Client: The target is the DNA mismatch repair protein MutT from Vibrionaceae.

Target sequence: MGPRISVRAVFYNQDHILLCKHQDERGFWYITPGGGVEHGETLEDTFHRELMEEIGLKATMGDVLCIRDLISDRSPTPYLPEHFHQIEIFVEGKTPNFINTASKLDPAQIGYEWVPLERLDNILFFPAELVEMFKNREFSTIYQGHKL

Starting binder: EKKLQVKIYVDSEDADAKAIIDVIEDIIKEYPDYDIEFHVSSNGDDEFYQEMFDIFSKFNLSFSFSNNGDFADGEEEIETDDDKMKVNINAEEV

Structure prediction before any mutation:
């Protein structure tokens, strides 16, 4: 399977970050909202489509914050299938209203939360190897290479 | 690990910030060993949800907002003296 490209939106408000909450056999885990680029989409098109689909959020895309490779064959984990290869582009999310109006998402996704930045050390956050960047809101190096 | 999910419904026309803060503080005090998440629903508009964000962010807690959710089979509803809040608390251990 060839590499995927995904856009992930990073929203901060005060000392909180917006995360999507997921659950599997290891408990809860958290990622920023976003998803895969479809044929014919710009990164901004993907940003808007995925945010509307996942959390019903209208937002403005800001600058690219960082980029990582995620290559399961280089770092096998129980969270990823074999031969998984993704390039994730994390972008700043800006919203004129940080208030969600209503979720239109399938109840199968267990939810999303504004999570205190200080809690990022105490939850299963991905990308785990970049957690300090997200916690400190420090994105001085754009390309991060392969990171879990 | 002990998890507490607290669902709060707030009628935006009757909301009182002090009463909401009191409910949050009481829950934190009653469940000191729990990792607490608040899930707030309301019939309010964007301005109301901004006020809710400002309130909940003061407690350094995880929280979410949704539109006018139904209370499912909860363990308990708690009426407050501030009248129009409904609170459902669900505790679980992991």
């Amino acid at each position: 399977m060839g590499p995927r490209i995904s856009v992930r939106a990073v929203f901060y408000n005060q000392d909180h970050i917006l995360l999507c909450k997921h659950q599997d056999e290891r408990g809860f885990w958290y990622i920023t909202p976003g998803g895969g680029v479809e044929h014919g989409e710009t990164l901004e098109d993907t940003f808007h489509r995925e945010l509307m689909e996942e959390i019903g959020l209208k937002a403005t895309m800001g600058d690219v914050l960082c980029i990582r490779d995620l290559i399961s064959d280089r770092s096998p984990t129980p969270y990823l299938p074999e031969h998984f290869h993704q390039i994730e582009i994390f972008v700043e999310g800006k919203t004129p209203n940080f208030i969600n109006t209503a979720s239109k998402l399938d109840p199968a996704q267990i939810g999303y939360e504004w999570v205190p930045l200080e809690r990022l050390d105490n939850i299963l956050f991905f990308p785990a190897e970049l957690v300090e960047m997200f916690k400190n809101r420090e994105f001085s190096t754009i390309y991060q290479g392969h990171k879990l | 690990e002990k998890k507490l999910q607290v669902k709060i419904y707030v009628d935006s026309e009757d909301a009182d910030a002090k009463a909401i803060i009191d409910v949050i503080e009481d829950i934190i005090k009653e469940y000191p060993d729990y990792d607490i998440e608040f899930h707030v629903s309301s019939n309010g508009d964007d301005e109301f949800y901004q006020e809710m964000f400002d309130i909940f962010s003061k407690f350094n807690l995880s929280f979410s907002f949704s539109n006018n959710g139904d209370f499912a089979d909860g363990e308990e509803e708690i009426e407050t003296d501030d009248d129009k809040m409904k609170v459902n608390i669900n505790a679980e251990e992991v």

Consultant: Every structure and binding change discussed here is a computed prediction, not a measurement.

Client: What happens with D46->Y, Y49->M and N60->R in the binder?

Consultant: In helix 2, D46 rests against target N97 and Y49 against target I99. Loop residue N60 touches target P116 and hydrogen-bonds to E118. Predicted affinity falls sharply, so the starting design remains our reference. The mutant has no reliable placement on the target, leaving the responsible mutation unclear.

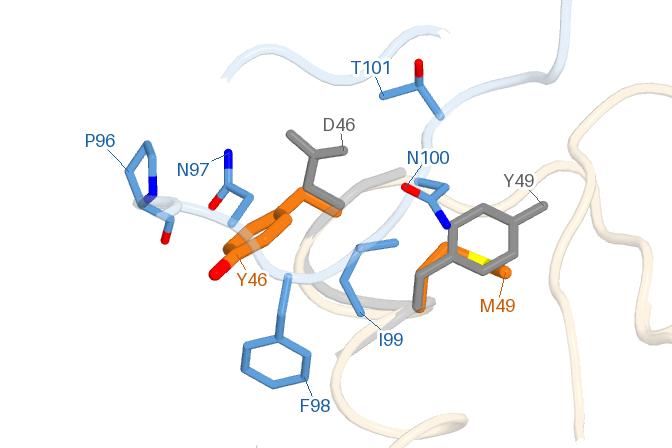
D46->Y and Y49->M overlaid on the reference pose near target N97 and I99, with old side chains gray, new ones orange and target residues blue. Here and below, any dashes link polar atoms that lie close in one sampled model; the discussion ignores those that don't recur across predictions.

Client: And Q50->L, F53->Q and L61->W?

Consultant: Q50 has no lasting contact, F53 in helix 2 nestles against target N13, Q14 and W114, and the loop backbone at L61 hydrogen-bonds to target H16. This mutant is strongly disfavored by the calculation, and no dependable pose emerges. Losing the ring against W114 is a plausible cause, though it isn't isolated.

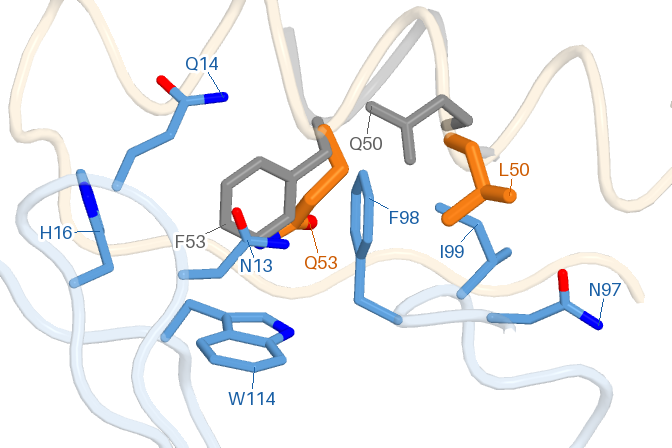
F53->Q and Q50->L overlaid on the reference pose near target N13, Q14 and W114.

Client: What about E37->G with N60->H?

Consultant: E37, on strand 2, forms a salt bridge with target K21 but lies near the like-charged E113; N60 bonds to target E118. Predicted binding is essentially unchanged, and the reference stays. Histidine keeps the E118 hydrogen bond, while glycine gives up both an attraction and a repulsion, which may cancel.

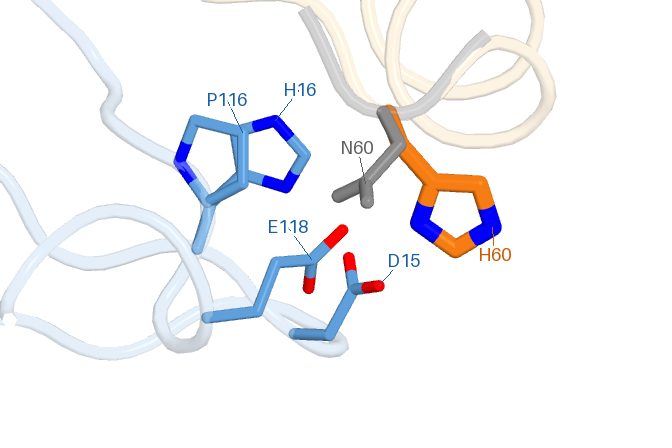
N60->H beside target P116 and E118.

Client: How do E37->R and L61->F fare?

Consultant: E37 sits by target K21 and E113, and L61 bonds to target H16. Predicted affinity falls. F61 keeps the backbone bond. R37 bridges to target E113 and hydrogen-bonds to Y30, but brings positive charge near K21. That repulsion, or the larger ring at 61, may outweigh the gains.

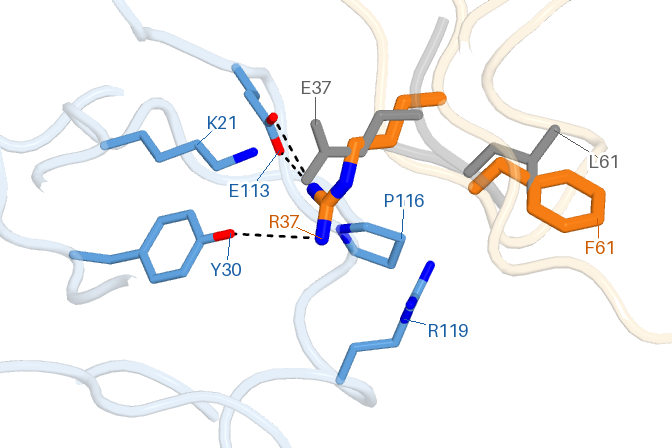
E37->R and L61->F with target K21, Y30, E113 and P116.

Client: What do D81->E and E92->Y do?

Consultant: Neither D81, in a loop, nor E92, on strand 5, contacts the target consistently. Predicted binding is improved, and this mutant becomes the reference. Y92 lies against target F28, and binder F53 also reaches target H16. Since E81 still has no partner, the new aromatic pairing is the likelier explanation, although the mutations aren't separated.

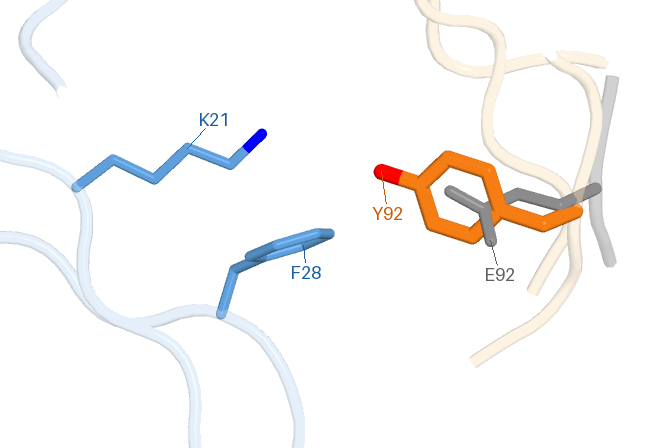
E92->Y near target F28 and K21.

Client: From there, what about E37->S, L61->A and F63->L?

Consultant: E37 pairs with target K21, and L61 now only grazes the target. F63, on strand 3, sits against target H16 and W114, with a backbone bond to the latter. Predicted affinity falls steeply. L63 keeps that bond but loses the packing, A61 bonds to target H16 through its backbone, and S37 hardly reaches the target. Since glycine at 37 is tolerated in an earlier mutant, I suspect the missing ring.

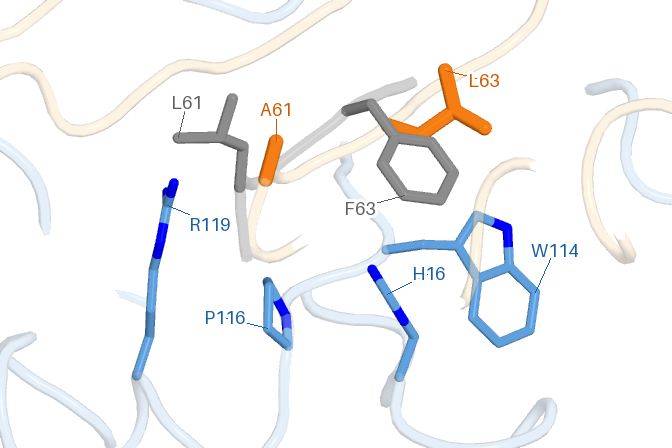
L61->A and F63->L beside target H16 and W114.

Client: And K7->S, Y49->F and F65->L?

Consultant: K7, on strand 1, has no regular partner. Y49 and strand 3's F65 both touch target F98, and the F65 backbone bonds to target Y112. The calculation favors this mutant, making it the reference. F49 and L65 keep those contacts and add backbone hydrogen bonds to target N97 and I99, respectively. Binder N67 also reaches F98, while S7 skims target P107. Slightly smaller hydrophobic side chains may let the backbones settle closer.

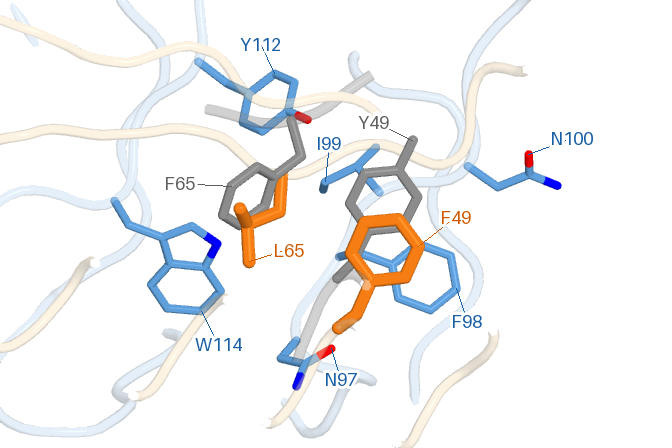
F65->L and Y49->F among target N97, F98, I99 and Y112.

Client: What comes of S57->L, N60->K and S66->G?

Consultant: All three old residues make hydrogen bonds: helix residue S57 to target Q14, N60 to target E118, and strand residue S66 to target T101. Predicted binding is greatly reduced. The binder shifts, with L57 against target H16 and K60 bridging to target D15. Those three bonds disappear, as does binder D54's bond to Q14, and the new contacts apparently cannot compensate.

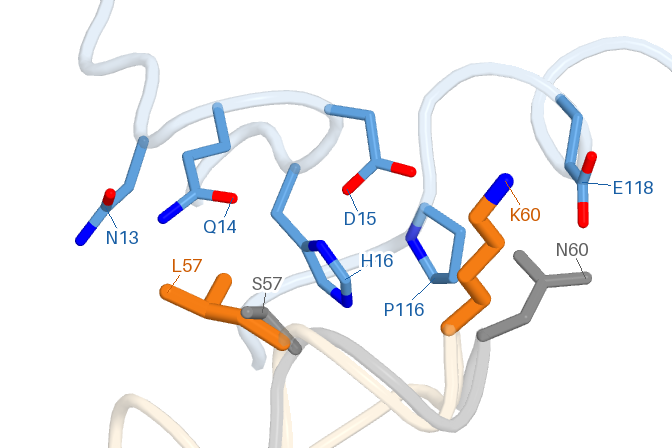
N60->K and S57->L near target Q14, D15, H16 and E118.

Client: How about N60->G, N67->W and N68->A?

Consultant: N60 meets target P116 and E118. On strand 3, N67 touches target F98 and N68 hydrogen-bonds to the backbone of target S103. The calculation heavily disfavors the combination. G60 and W67 make only glancing contacts, A68 has no stable one, and binder F49 and L65 both leave F98. Weakened attachment at both ends of the strand probably contributes.

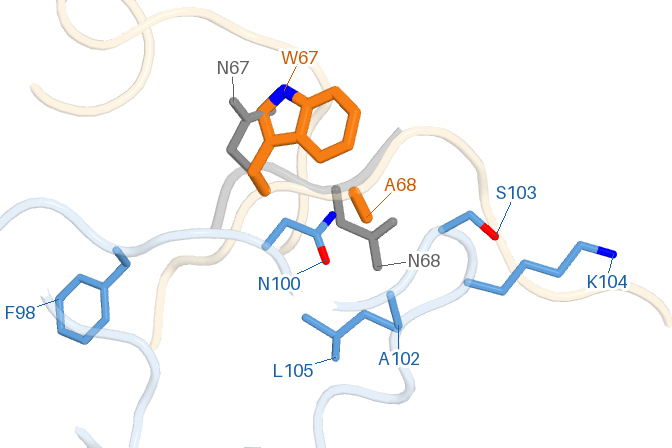
N67->W and N68->A near target F98, N100, A102 and S103.

Client: And D35->E, E37->S and V94->Q?

Consultant: On strand 2, D35 bridges to target R119 and E37 to target K21, while the terminal V94 touches target F28. Predicted binding is about the same, so these aren't carried forward. In a shifted pose, E35 keeps its bridge, S37 hydrogen-bonds to target E113, and Q94 bonds to F28's backbone. These gains may offset losses such as binder S57's bond to target Q14.

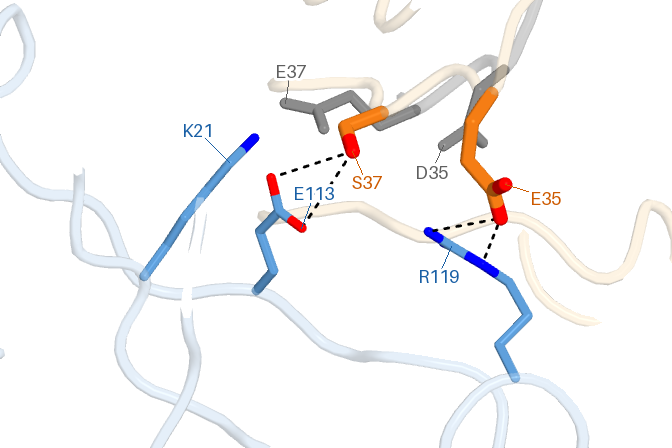
E37->S and D35->E with target K21, E113 and R119.

Client: What if D35->E comes with S57->L?

Consultant: D35 pairs with target R119, and S57 bonds to target Q14. Here predicted affinity falls. The bridge survives, but leucine can only lean on target Q14 and H16; the binder moves, and its F53 and D54 lose Q14. Since E35 also appears in the preceding neutral mutant, replacing the small hydroxyl side chain looks more costly.

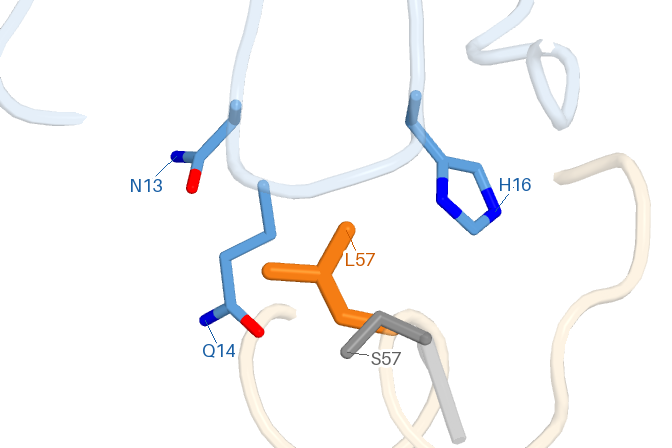
S57->L beside target N13, Q14 and H16.

Client: What about S66->G, N68->A and G69->E?

Consultant: S66 and N68 bond to target T101 and S103, whereas loop residue G69 has no consistent contact. This is strongly disfavored by the calculation. None of the replacements engages the target, and binder L65 loses its backbone bond to target I99. Removing two polar anchors while adding a flexible glycine may loosen the strand.

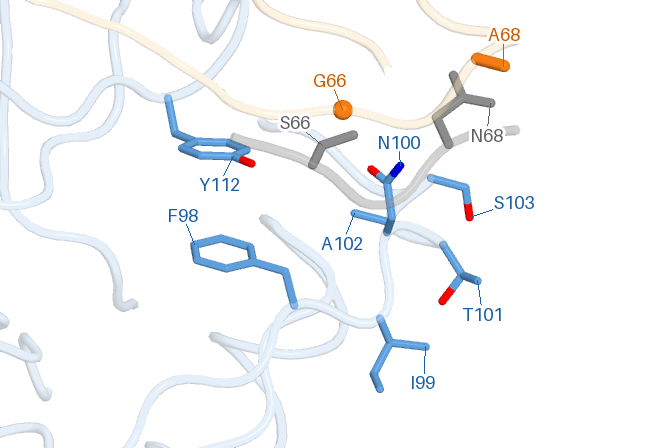
N68->A and S66->G near target I99, T101 and S103.

Client: And S57->L with N60->K, leaving S66 alone?

Consultant: The original pair bonds to target Q14 and E118. Predicted binding is greatly reduced even with S66 intact. The pose shifts, putting L57 against target N13 and H16 and pairing K60 with target D15. The drop exceeds that of D35->E with S57->L, suggesting that lysine adds harm despite its salt bridge.

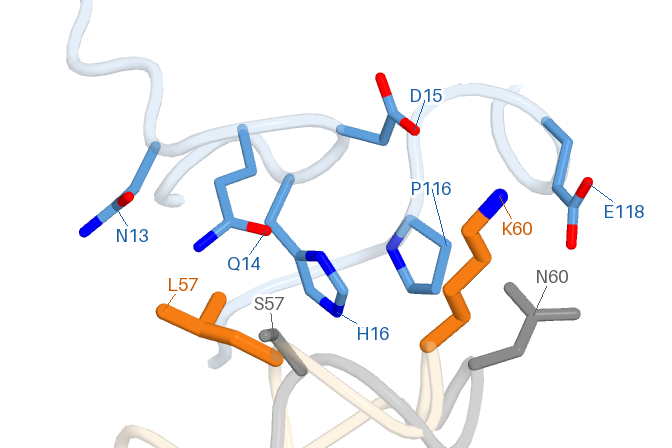
N60->K and S57->L with target N13, D15, H16 and E118.

Client: How do D54->A, N68->M and A72->L come out?

Consultant: D54, in helix 2, bonds to target Q14 and N68 to target S103; loop residue A72 has no firm contact. Predicted affinity falls a long way, with no trustworthy pose to inspect. Neither A54 nor M68 can reproduce those side-chain bonds, which could explain it.

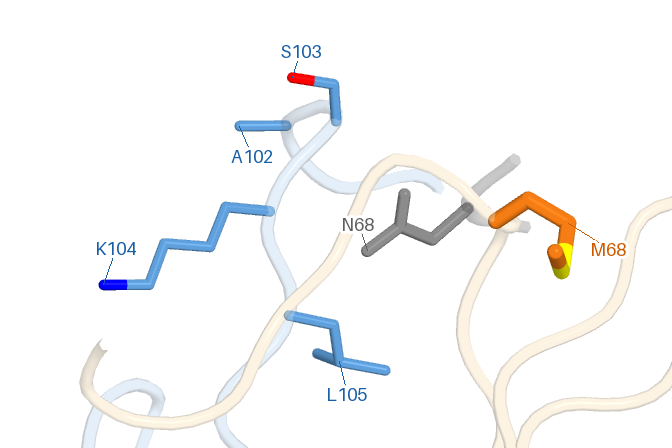
N68->M overlaid on the reference pose near target A102, S103 and K104.

Client: What happens with F49->Q, S66->G and D70->N?

Consultant: F49 engages target N97 and F98, S66 bonds to target T101, and loop residue D70 brushes target S103. The calculation strongly disfavors this mutant. The binder shifts, the new residues make little or no contact, and its L65 loses target F98 and I99. Polar glutamine probably suits the F98 patch poorly, though the lost serine may matter too.

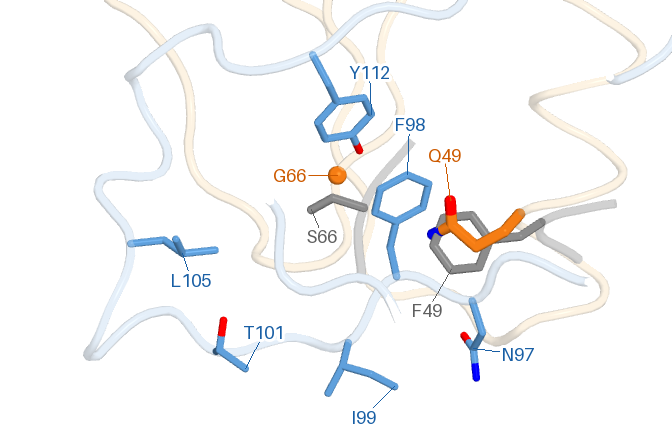
S66->G and F49->Q near target N97, F98 and T101.

Client: And M52->L with N88->E?

Consultant: Neither M52 in helix 2 nor N88 on strand 5 has a persistent target partner. Predicted binding is reduced. The replacements have none either, yet the pose moves and binder F49 and L65 leave target F98. Direct contacts don't explain why.

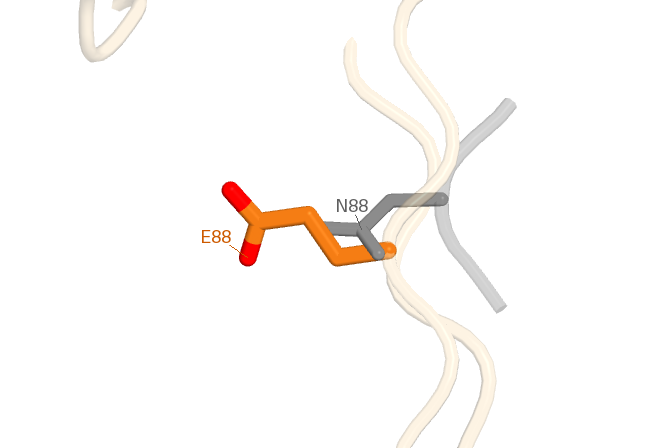
N88->E, with no target residue near enough to draw.

Client: What about D35->L, F49->Y and F63->Y?

Consultant: D35 bridges to target R119, F49 touches target F98, and F63 lies against target H16 and W114. Predicted affinity falls sharply, and the binder's placement becomes uncertain. Earlier references accommodate Y49, so the lost salt bridge or an extra hydroxyl crowding position 63 seems more likely responsible.

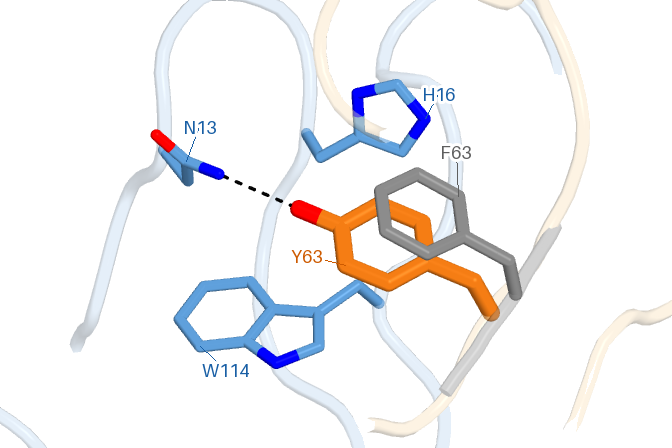
F63->Y beside target N13, H16 and W114.

Client: And D46->Y, S62->A and S64->E?

Consultant: D46 only skims target N97 and F98. Loop residue S62 touches target E113 and V115 and hydrogen-bonds to R119, while S64, on strand 3, meets target Y112. Predicted binding is severely reduced, with no credible pose. Alanine removes a bonding hydroxyl, and glutamate or tyrosine may crowd the interface, but their effects can't be separated.

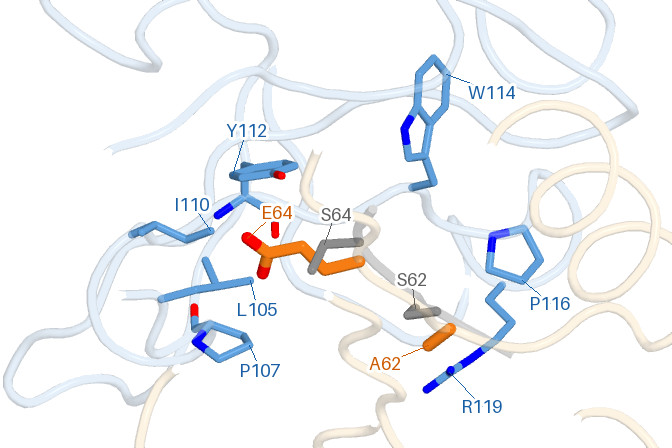
S64->E and S62->A overlaid on the reference pose near target Y112, W114 and R119.

Client: Which design is best overall?

Consultant: The reference carrying K7->S, Y49->F, F65->L, D81->E and E92->Y. Its predicted binding is greatly improved over the start, and its interface is modelled with confidence.

Final binder: EKKLQVSIYVDSEDADAKAIIDVIEDIIKEYPDYDIEFHVSSNGDDEFFQEMFDIFSKFNLSFSLSNNGDFADGEEEIETEDDKMKVNINAYEV

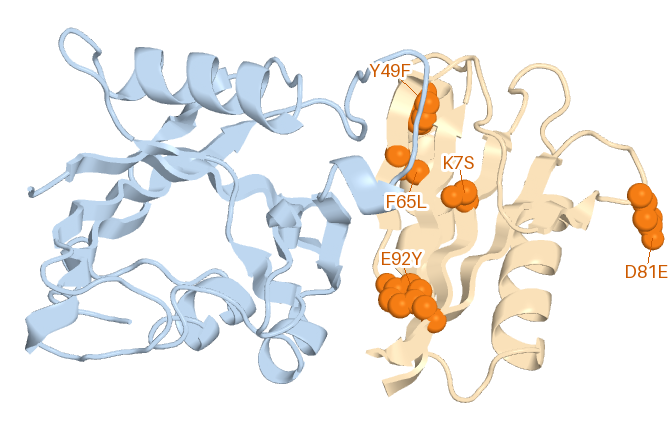
The final complex, with the target pale blue, the binder pale orange and side chains that differ from the start as orange spheres.

Client: So what does this target want from a binder?

Consultant: The predictions favor a strand that bonds backbone to backbone with target W114 and I99, supported by hydrophobic side chains. That means binder F53 and F63 at target W114, F49 and L65 at target F98, and Y92 at target F28.

They also favor short polar side chains around that core: binder D54 and S57 for target Q14, S66 for target T101, N68 for target S103, and S62 plus an acid at 35 for target R119. At binder position 60, asparagine or histidine can bond to target E118, while position 37 appears more forgiving.

The calculation disfavors mutants that replace the phenylalanine at 53 or 63, put glutamine at 49, leucine at 57, or lysine or arginine at 60, or strip strand 3 of its polar anchors. Because these mutations come in groups, each individual preference remains an inference.